Designing an antibody against the strand surface of MmpS5

The binding site on MmpS5, a protein from Mycobacteriaceae, poses a problem of mixed chemistry. It consists mostly of beta strands, where aliphatic and aromatic side chains lie beside amides, hydroxyls and positive charges. A binder has to cover nonpolar surface while giving a partner to any polar group it takes out of water.

Target sequence: GPLGSDDPEPFDPKVVTYEIFGTPGAVVDINYLDLDARTQRVNDVTLPWSITLSTTAPSALAHIVAQGNADHIGCRIIVDGELRVESVSTGVNAQTYCIEKSA

The starting binder is an antibody Fv: VH: QVQLQESGPGLVKPSETLSLTCAVSGYFDFRDQLLGWIRQPPGKGLEWIGSIIGEDLPLYNPSLKSRVTISVDTSKNQFSLKLSSVTAADTAVYYCAGGQIVEMPLENWGQGTLVTVSS VL: QSVLTQPPSVSAAPGQKVTISCSGSSSNIGNGDWSWYQQLPGTAPKLLIYDNNKRPSGIPDRFSGSKSGTSATLGITGLQTGDEADYYCGTVDMIQPLVFGGGTKLEIK

HC and LC mark residues of the antibody's heavy and light chains, and residues without a prefix belong to the target. Numbering is sequential along each chain and follows no antibody scheme. All structures and binding effects here come from computation, and none has been measured. Each candidate makes one substitution in the incumbent, the best design so far.

What does HC L57Y do, putting tyrosine in place of a CDR-H2 leucine that rests against N31, H63 and V65?

Result: Predicted affinity is about the same, and the starting design remains the incumbent. The tyrosine keeps those contacts, reaches Y32, L33 and T39, and hydrogen bonds to H63 and the backbone of N31, I64 and V65. The cost of burying polar groups may offset the extra contact.

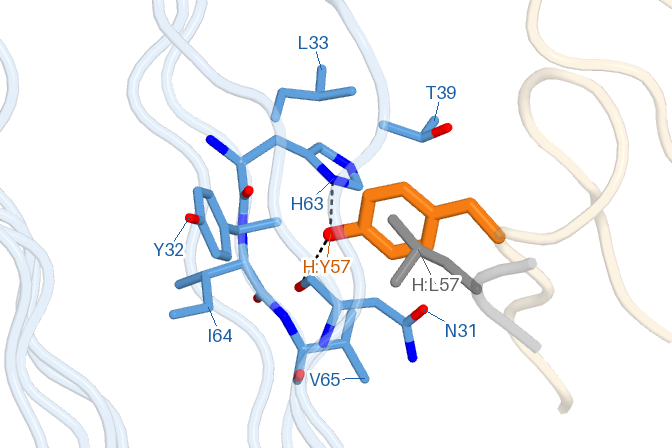
HC L57Y, with the old side chain gray, the new one orange, and target residues including N31, H63 and V65 blue. Here and below, any dashes link polar atoms that lie close in one sampled model; the text counts only contacts that most of the models share.

LC D51, in CDR-L2, forms a salt bridge with K101. How does the neutral amide of LC D51Q fare?

Result: The candidate ranks lower and is set aside. Its pose is too uncertain for contacts to be read, but losing the negative charge opposite the lysine is a plausible cause.

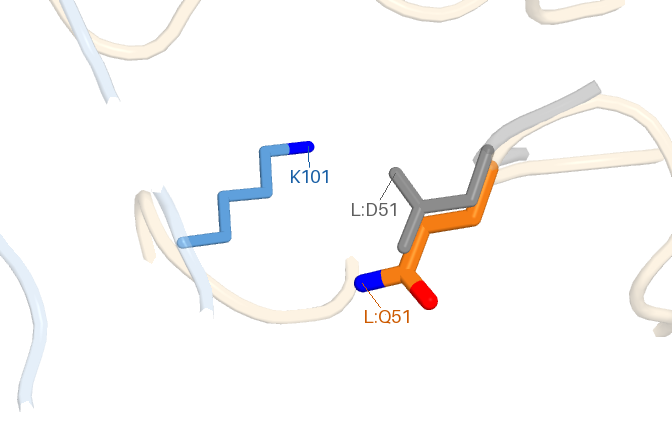
LC D51Q laid onto the incumbent's pose, beside K101.

In CDR-L3, LC D93 makes a backbone hydrogen bond to Y97. What happens when LC D93Y introduces an aromatic ring?

Result: Computed binding goes down, and the antibody cannot be placed reliably on the target. A backbone bond needs no particular side chain, so the effect may be indirect, perhaps through the shape of the loop.

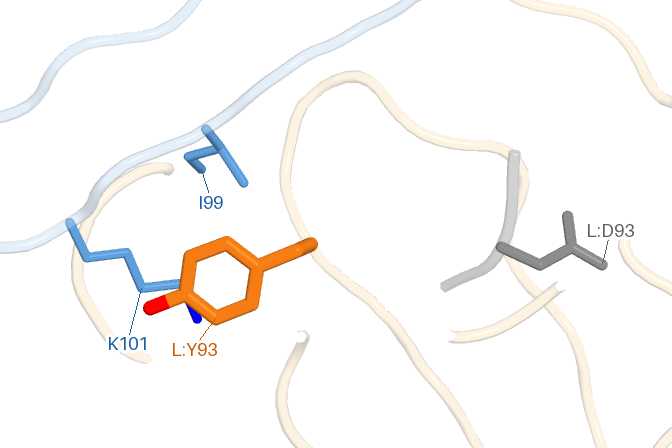
LC D93Y laid onto the incumbent's pose, with I99 and K101.

HC L59, in CDR-H2, lies against V65, Q95 and Y97. What comes of enlarging it with HC L59F?

Result: The modelled interaction gets weaker, with no dependable pose to inspect. Both side chains are nonpolar, which suggests that the larger, flatter ring fits this space less well than leucine.

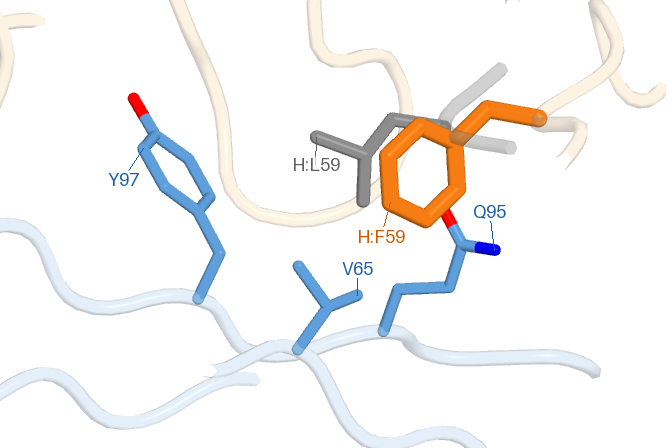
HC L59F with V65, Q95 and Y97.

LC D93Q returns to the aspartate with the backbone bond to Y97. How does a longer, uncharged but still polar side chain compare?

Result: Predicted affinity falls, and the pose is again uncertain. Since glutamine and tyrosine both lose ground, the loop may depend on aspartate's charge or short length, although the contacts cannot settle this.

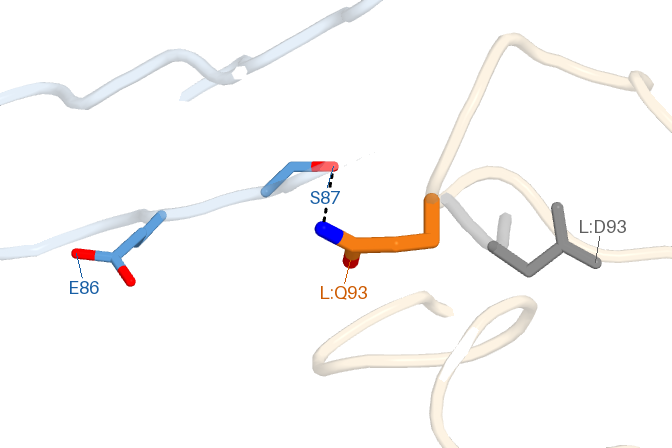
LC D93Q with E86 and S87.

LC P97, also in CDR-L3, sits against the target's Y97. What follows when LC P97G removes its ring?

Result: This candidate ranks lower and yields no trustworthy pose, so the starting design is still the incumbent. Glycine offers less nonpolar surface and frees a backbone that proline restrains, and either change could be responsible.

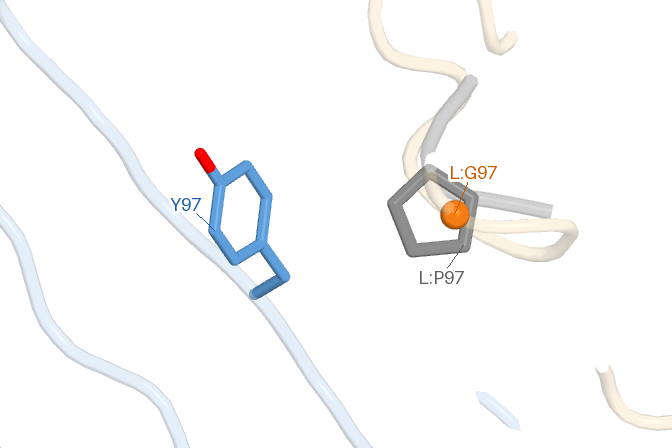
LC P97G beside the target's Y97.

HC D56, in CDR-H2, touches T39 and forms a salt bridge with R41. What is the effect of trading its charge for a ring in HC D56F?

Result: Predicted affinity rises sharply, and this candidate becomes the incumbent. The pose shifts, and the phenylalanine lies against N31, Y32, L33, T39, H63, I64 and V65. Burying this broad patch probably outweighs the lost salt bridge. Nearby, HC E55 and HC L57 gain backbone hydrogen bonds to R41 and N31 respectively, while HC I101 leaves L61 and LC P97 leaves Y97.

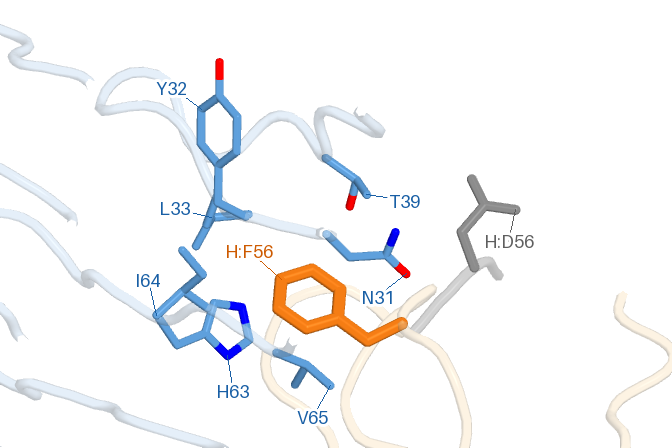
HC D56F with N31, Y32, L33, T39, H63, I64 and V65.

HC L57 now touches N31 and V65, besides making its backbone bond to N31. How does the shorter side chain of HC L57V do?

Result: Computed binding goes down steeply, so leucine stays. Valine touches only N31, the backbone bond is gone, and HC Y60 loses its own backbone bond to Q95. Given that tyrosine is tolerated in the starting design, the position seems to need enough length to reach V65.

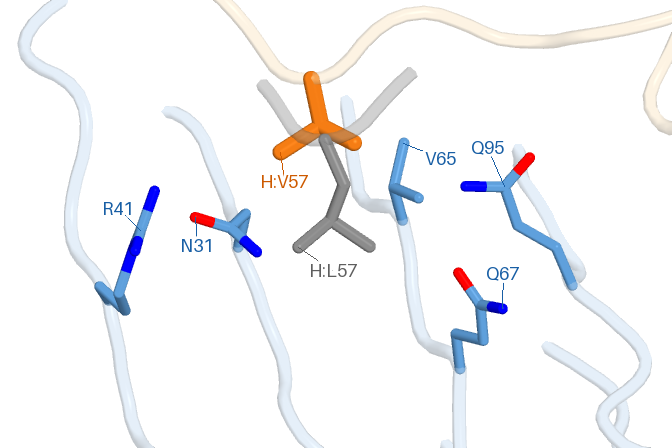
HC L57V with N31, R41, V65, Q67 and Q95.

HC L106, in CDR-H3, has no consistent contact with the target. What does HC L106F change?

Result: The modelled interaction gets weaker. The phenylalanine makes no lasting contact either, but HC I53 loses touch with Y97 and HC F56 with I64. An indirect effect on how the loops sit is possible, though the contacts offer no clear explanation.

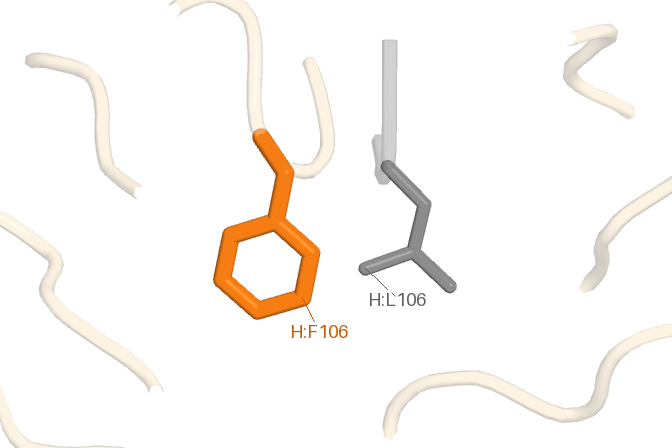
HC L106F, with no target residue close enough to draw.

HC I53, in CDR-H2, contacts H63 and Y97. Where does HC I53F, an aromatic for an aliphatic side chain, leave the design?

Result: It ranks much higher, and the new incumbent carries both HC I53F and HC D56F. The ring keeps H63 and reaches L33 instead of Y97. HC F56 also touches L33 and H63, so the two rings probably cover this patch more completely together. Elsewhere, HC L57 gains contact with Q67, and backbone hydrogen bonds form from LC D93 to Y97 and from LC M94 to S87.

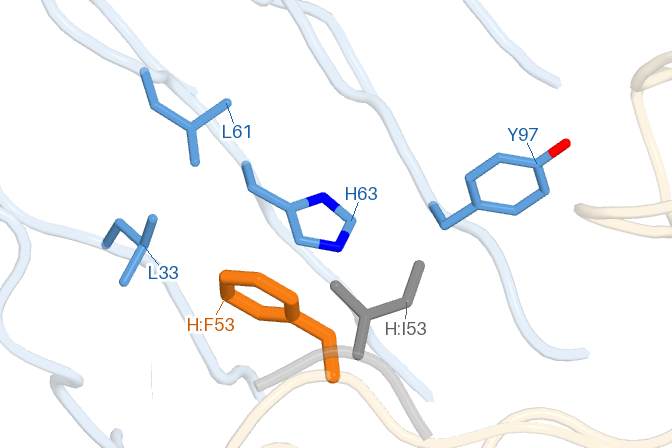
HC I53F with L33, L61, H63 and Y97.

LC D33, in CDR-L1, has a salt bridge to K101. Does lengthening the acid with LC D33E matter?

Result: Computed binding holds about level, and the incumbent stays. Glutamate preserves the salt bridge and also rests against the lysine, suggesting that either length can present the charge.

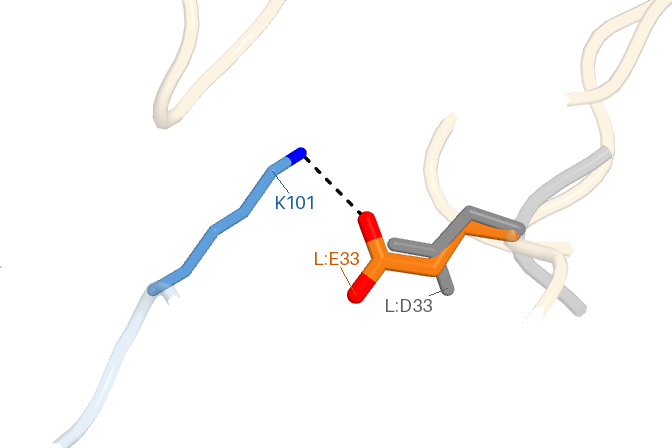
LC D33E beside K101.

HC E55, in CDR-H2, meets R41 through both a salt bridge and a backbone hydrogen bond. What happens when HC E55G removes the side chain?

Result: Predicted affinity falls sharply. The backbone bond survives, but the salt bridge disappears and HC L57 trades Q67 for D29. The lost charge pair is a likely contributor, and glycine may also loosen the loop that carries both phenylalanines.

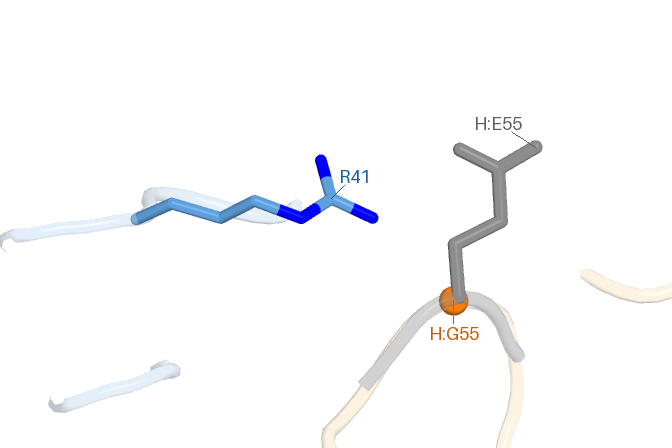
HC E55G beside R41.

LC V92, in CDR-L3, only grazes Y97. What does the longer side chain of LC V92M bring?

Result: The ranking is essentially unchanged, and valine is kept. Methionine makes the same marginal contact with Y97. The salt bridge from HC E55 to R41 is absent in this model, which cautions against blaming that bridge alone for the HC E55G result.

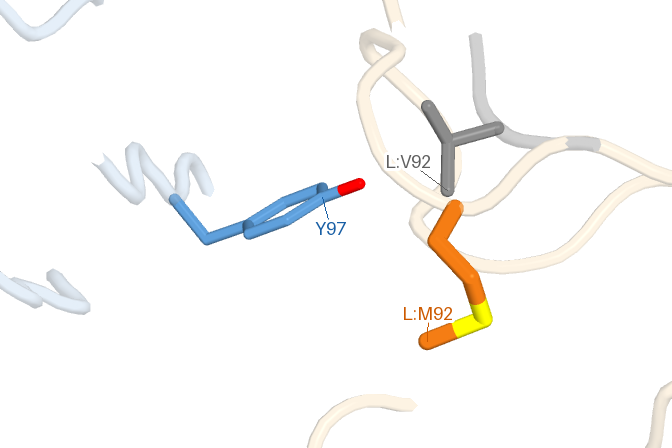
LC V92M beside the target's Y97.

HC E103, in CDR-H3, has no regular partner on the target. How does shortening it with HC E103D turn out?

Result: The modelled interaction is about as strong as before, and the incumbent stands. Aspartate finds no partner either, as might be expected of a conservative substitution outside the contact surface.

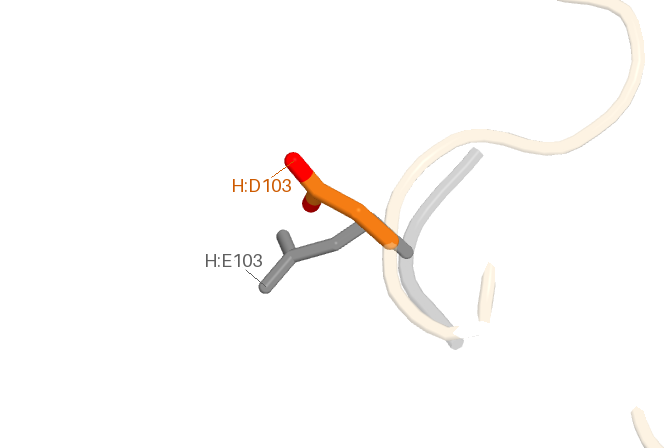
HC E103D, with no target residue near enough to show.

HC F56 covers N31, Y32, L33, T39, H63 and V65. What if HC F56R puts a long, positively charged side chain there?

Result: Computed binding goes down by a wide margin. Arginine touches only N31, and LC Q96 loses a backbone bond to Y97. With both aspartate and arginine ranking far below phenylalanine, this patch appears to prefer a nonpolar ring to a charge of either sign.

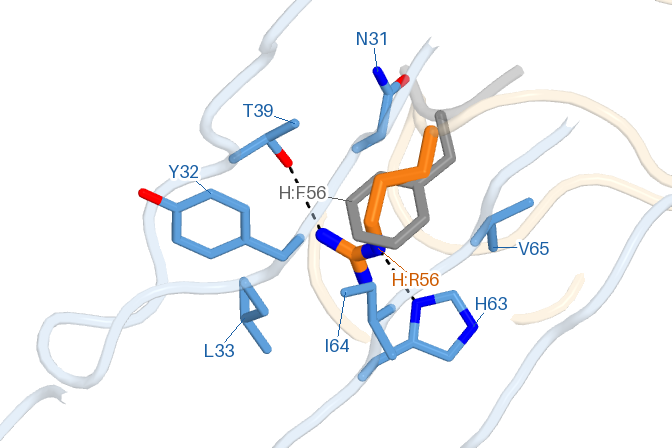
HC F56R with N31, Y32, L33, T39, H63, I64 and V65.

HC I101, in CDR-H3, leans on I99. How does the polar substitution HC I101N compare?

Result: The candidate ranks lower. Asparagine keeps no stable contact with the target, although HC V102 now touches I99 and HC E103 touches K101. These additions apparently fail to replace the nonpolar contact between the two isoleucines.

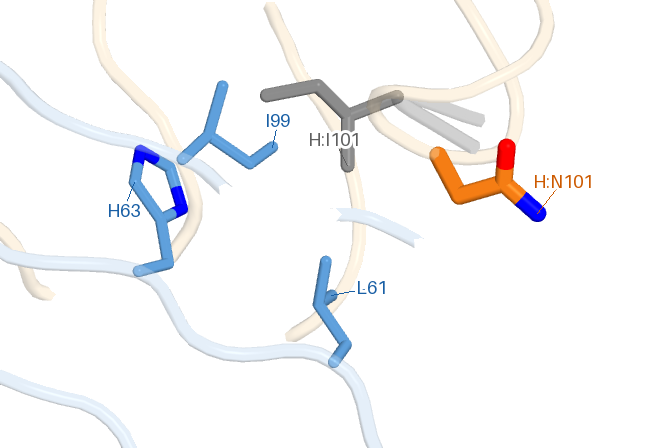
HC I101N with L61, H63 and I99.

What does HC E55D do, shortening the acid that holds R41 by a salt bridge and a backbone bond?

Result: Predicted affinity stays about where it is, so glutamate remains. Aspartate keeps both links to R41 and also touches and hydrogen bonds to T39. Set beside the glycine result, this suggests that an acid of either length suits the position.

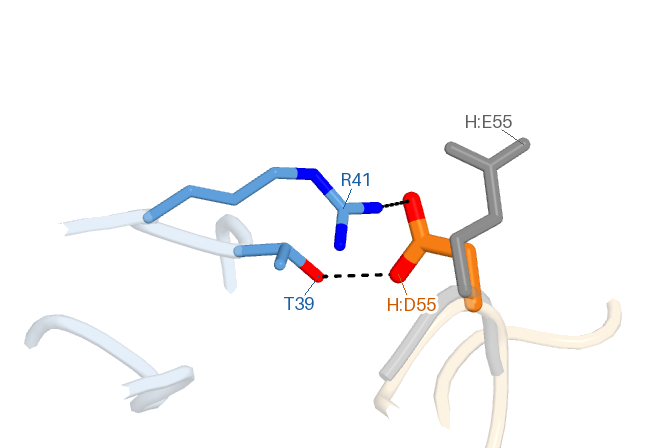
HC E55D with T39 and R41.

The best design overall is the starting antibody with HC I53F and HC D56F. It ranks far higher than the start, and its interface is predicted with confidence.

Final sequence: VH: QVQLQESGPGLVKPSETLSLTCAVSGYFDFRDQLLGWIRQPPGKGLEWIGSIFGEFLPLYNPSLKSRVTISVDTSKNQFSLKLSSVTAADTAVYYCAGGQIVEMPLENWGQGTLVTVSS VL: QSVLTQPPSVSAAPGQKVTISCSGSSSNIGNGDWSWYQQLPGTAPKLLIYDNNKRPSGIPDRFSGSKSGTSATLGITGLQTGDEADYYCGTVDMIQPLVFGGGTKLEIK

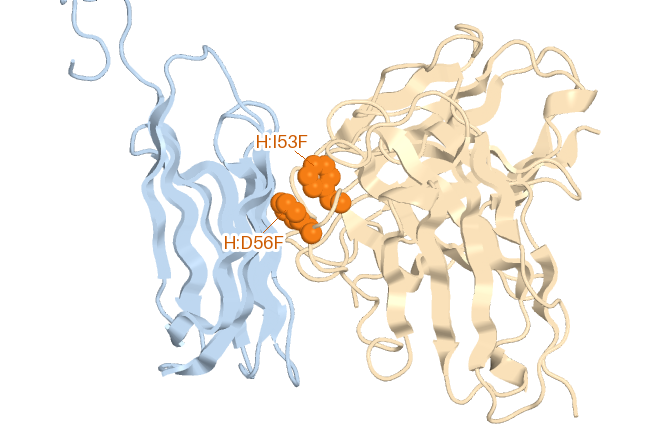
The final complex, with the target pale blue, the binder pale orange, and the side chains of HC F53 and HC F56 as orange spheres.

The predictions favor a binder that lays CDR-H2 across the target's strands. Phenylalanines at HC 53 and HC 56 cover the patch around L33 and H63, and HC 57 needs a side chain long enough to reach V65. Leucine suits HC 59, against V65, Q95 and Y97, while a nonpolar residue at HC 101 meets I99. Acids are favored opposite the positive charges, at HC 55 for R41 and at LC 51 for K101, which also pairs with either acid at LC 33. CDR-L3 adds backbone hydrogen bonds to S87, S89 and Y97, and the candidates tried support keeping LC D93 and LC P97.

The same predictions argue against a charge at HC 56, valine at HC 57, a polar side chain at HC 101, neutralizing LC D51, and glycine at HC 55 or LC 97. Aromatic bulk lowers predicted affinity at HC 59, HC 106 and LC 93, so new rings are best placed at HC 53 and HC 56, where they can lie against L33 and H63.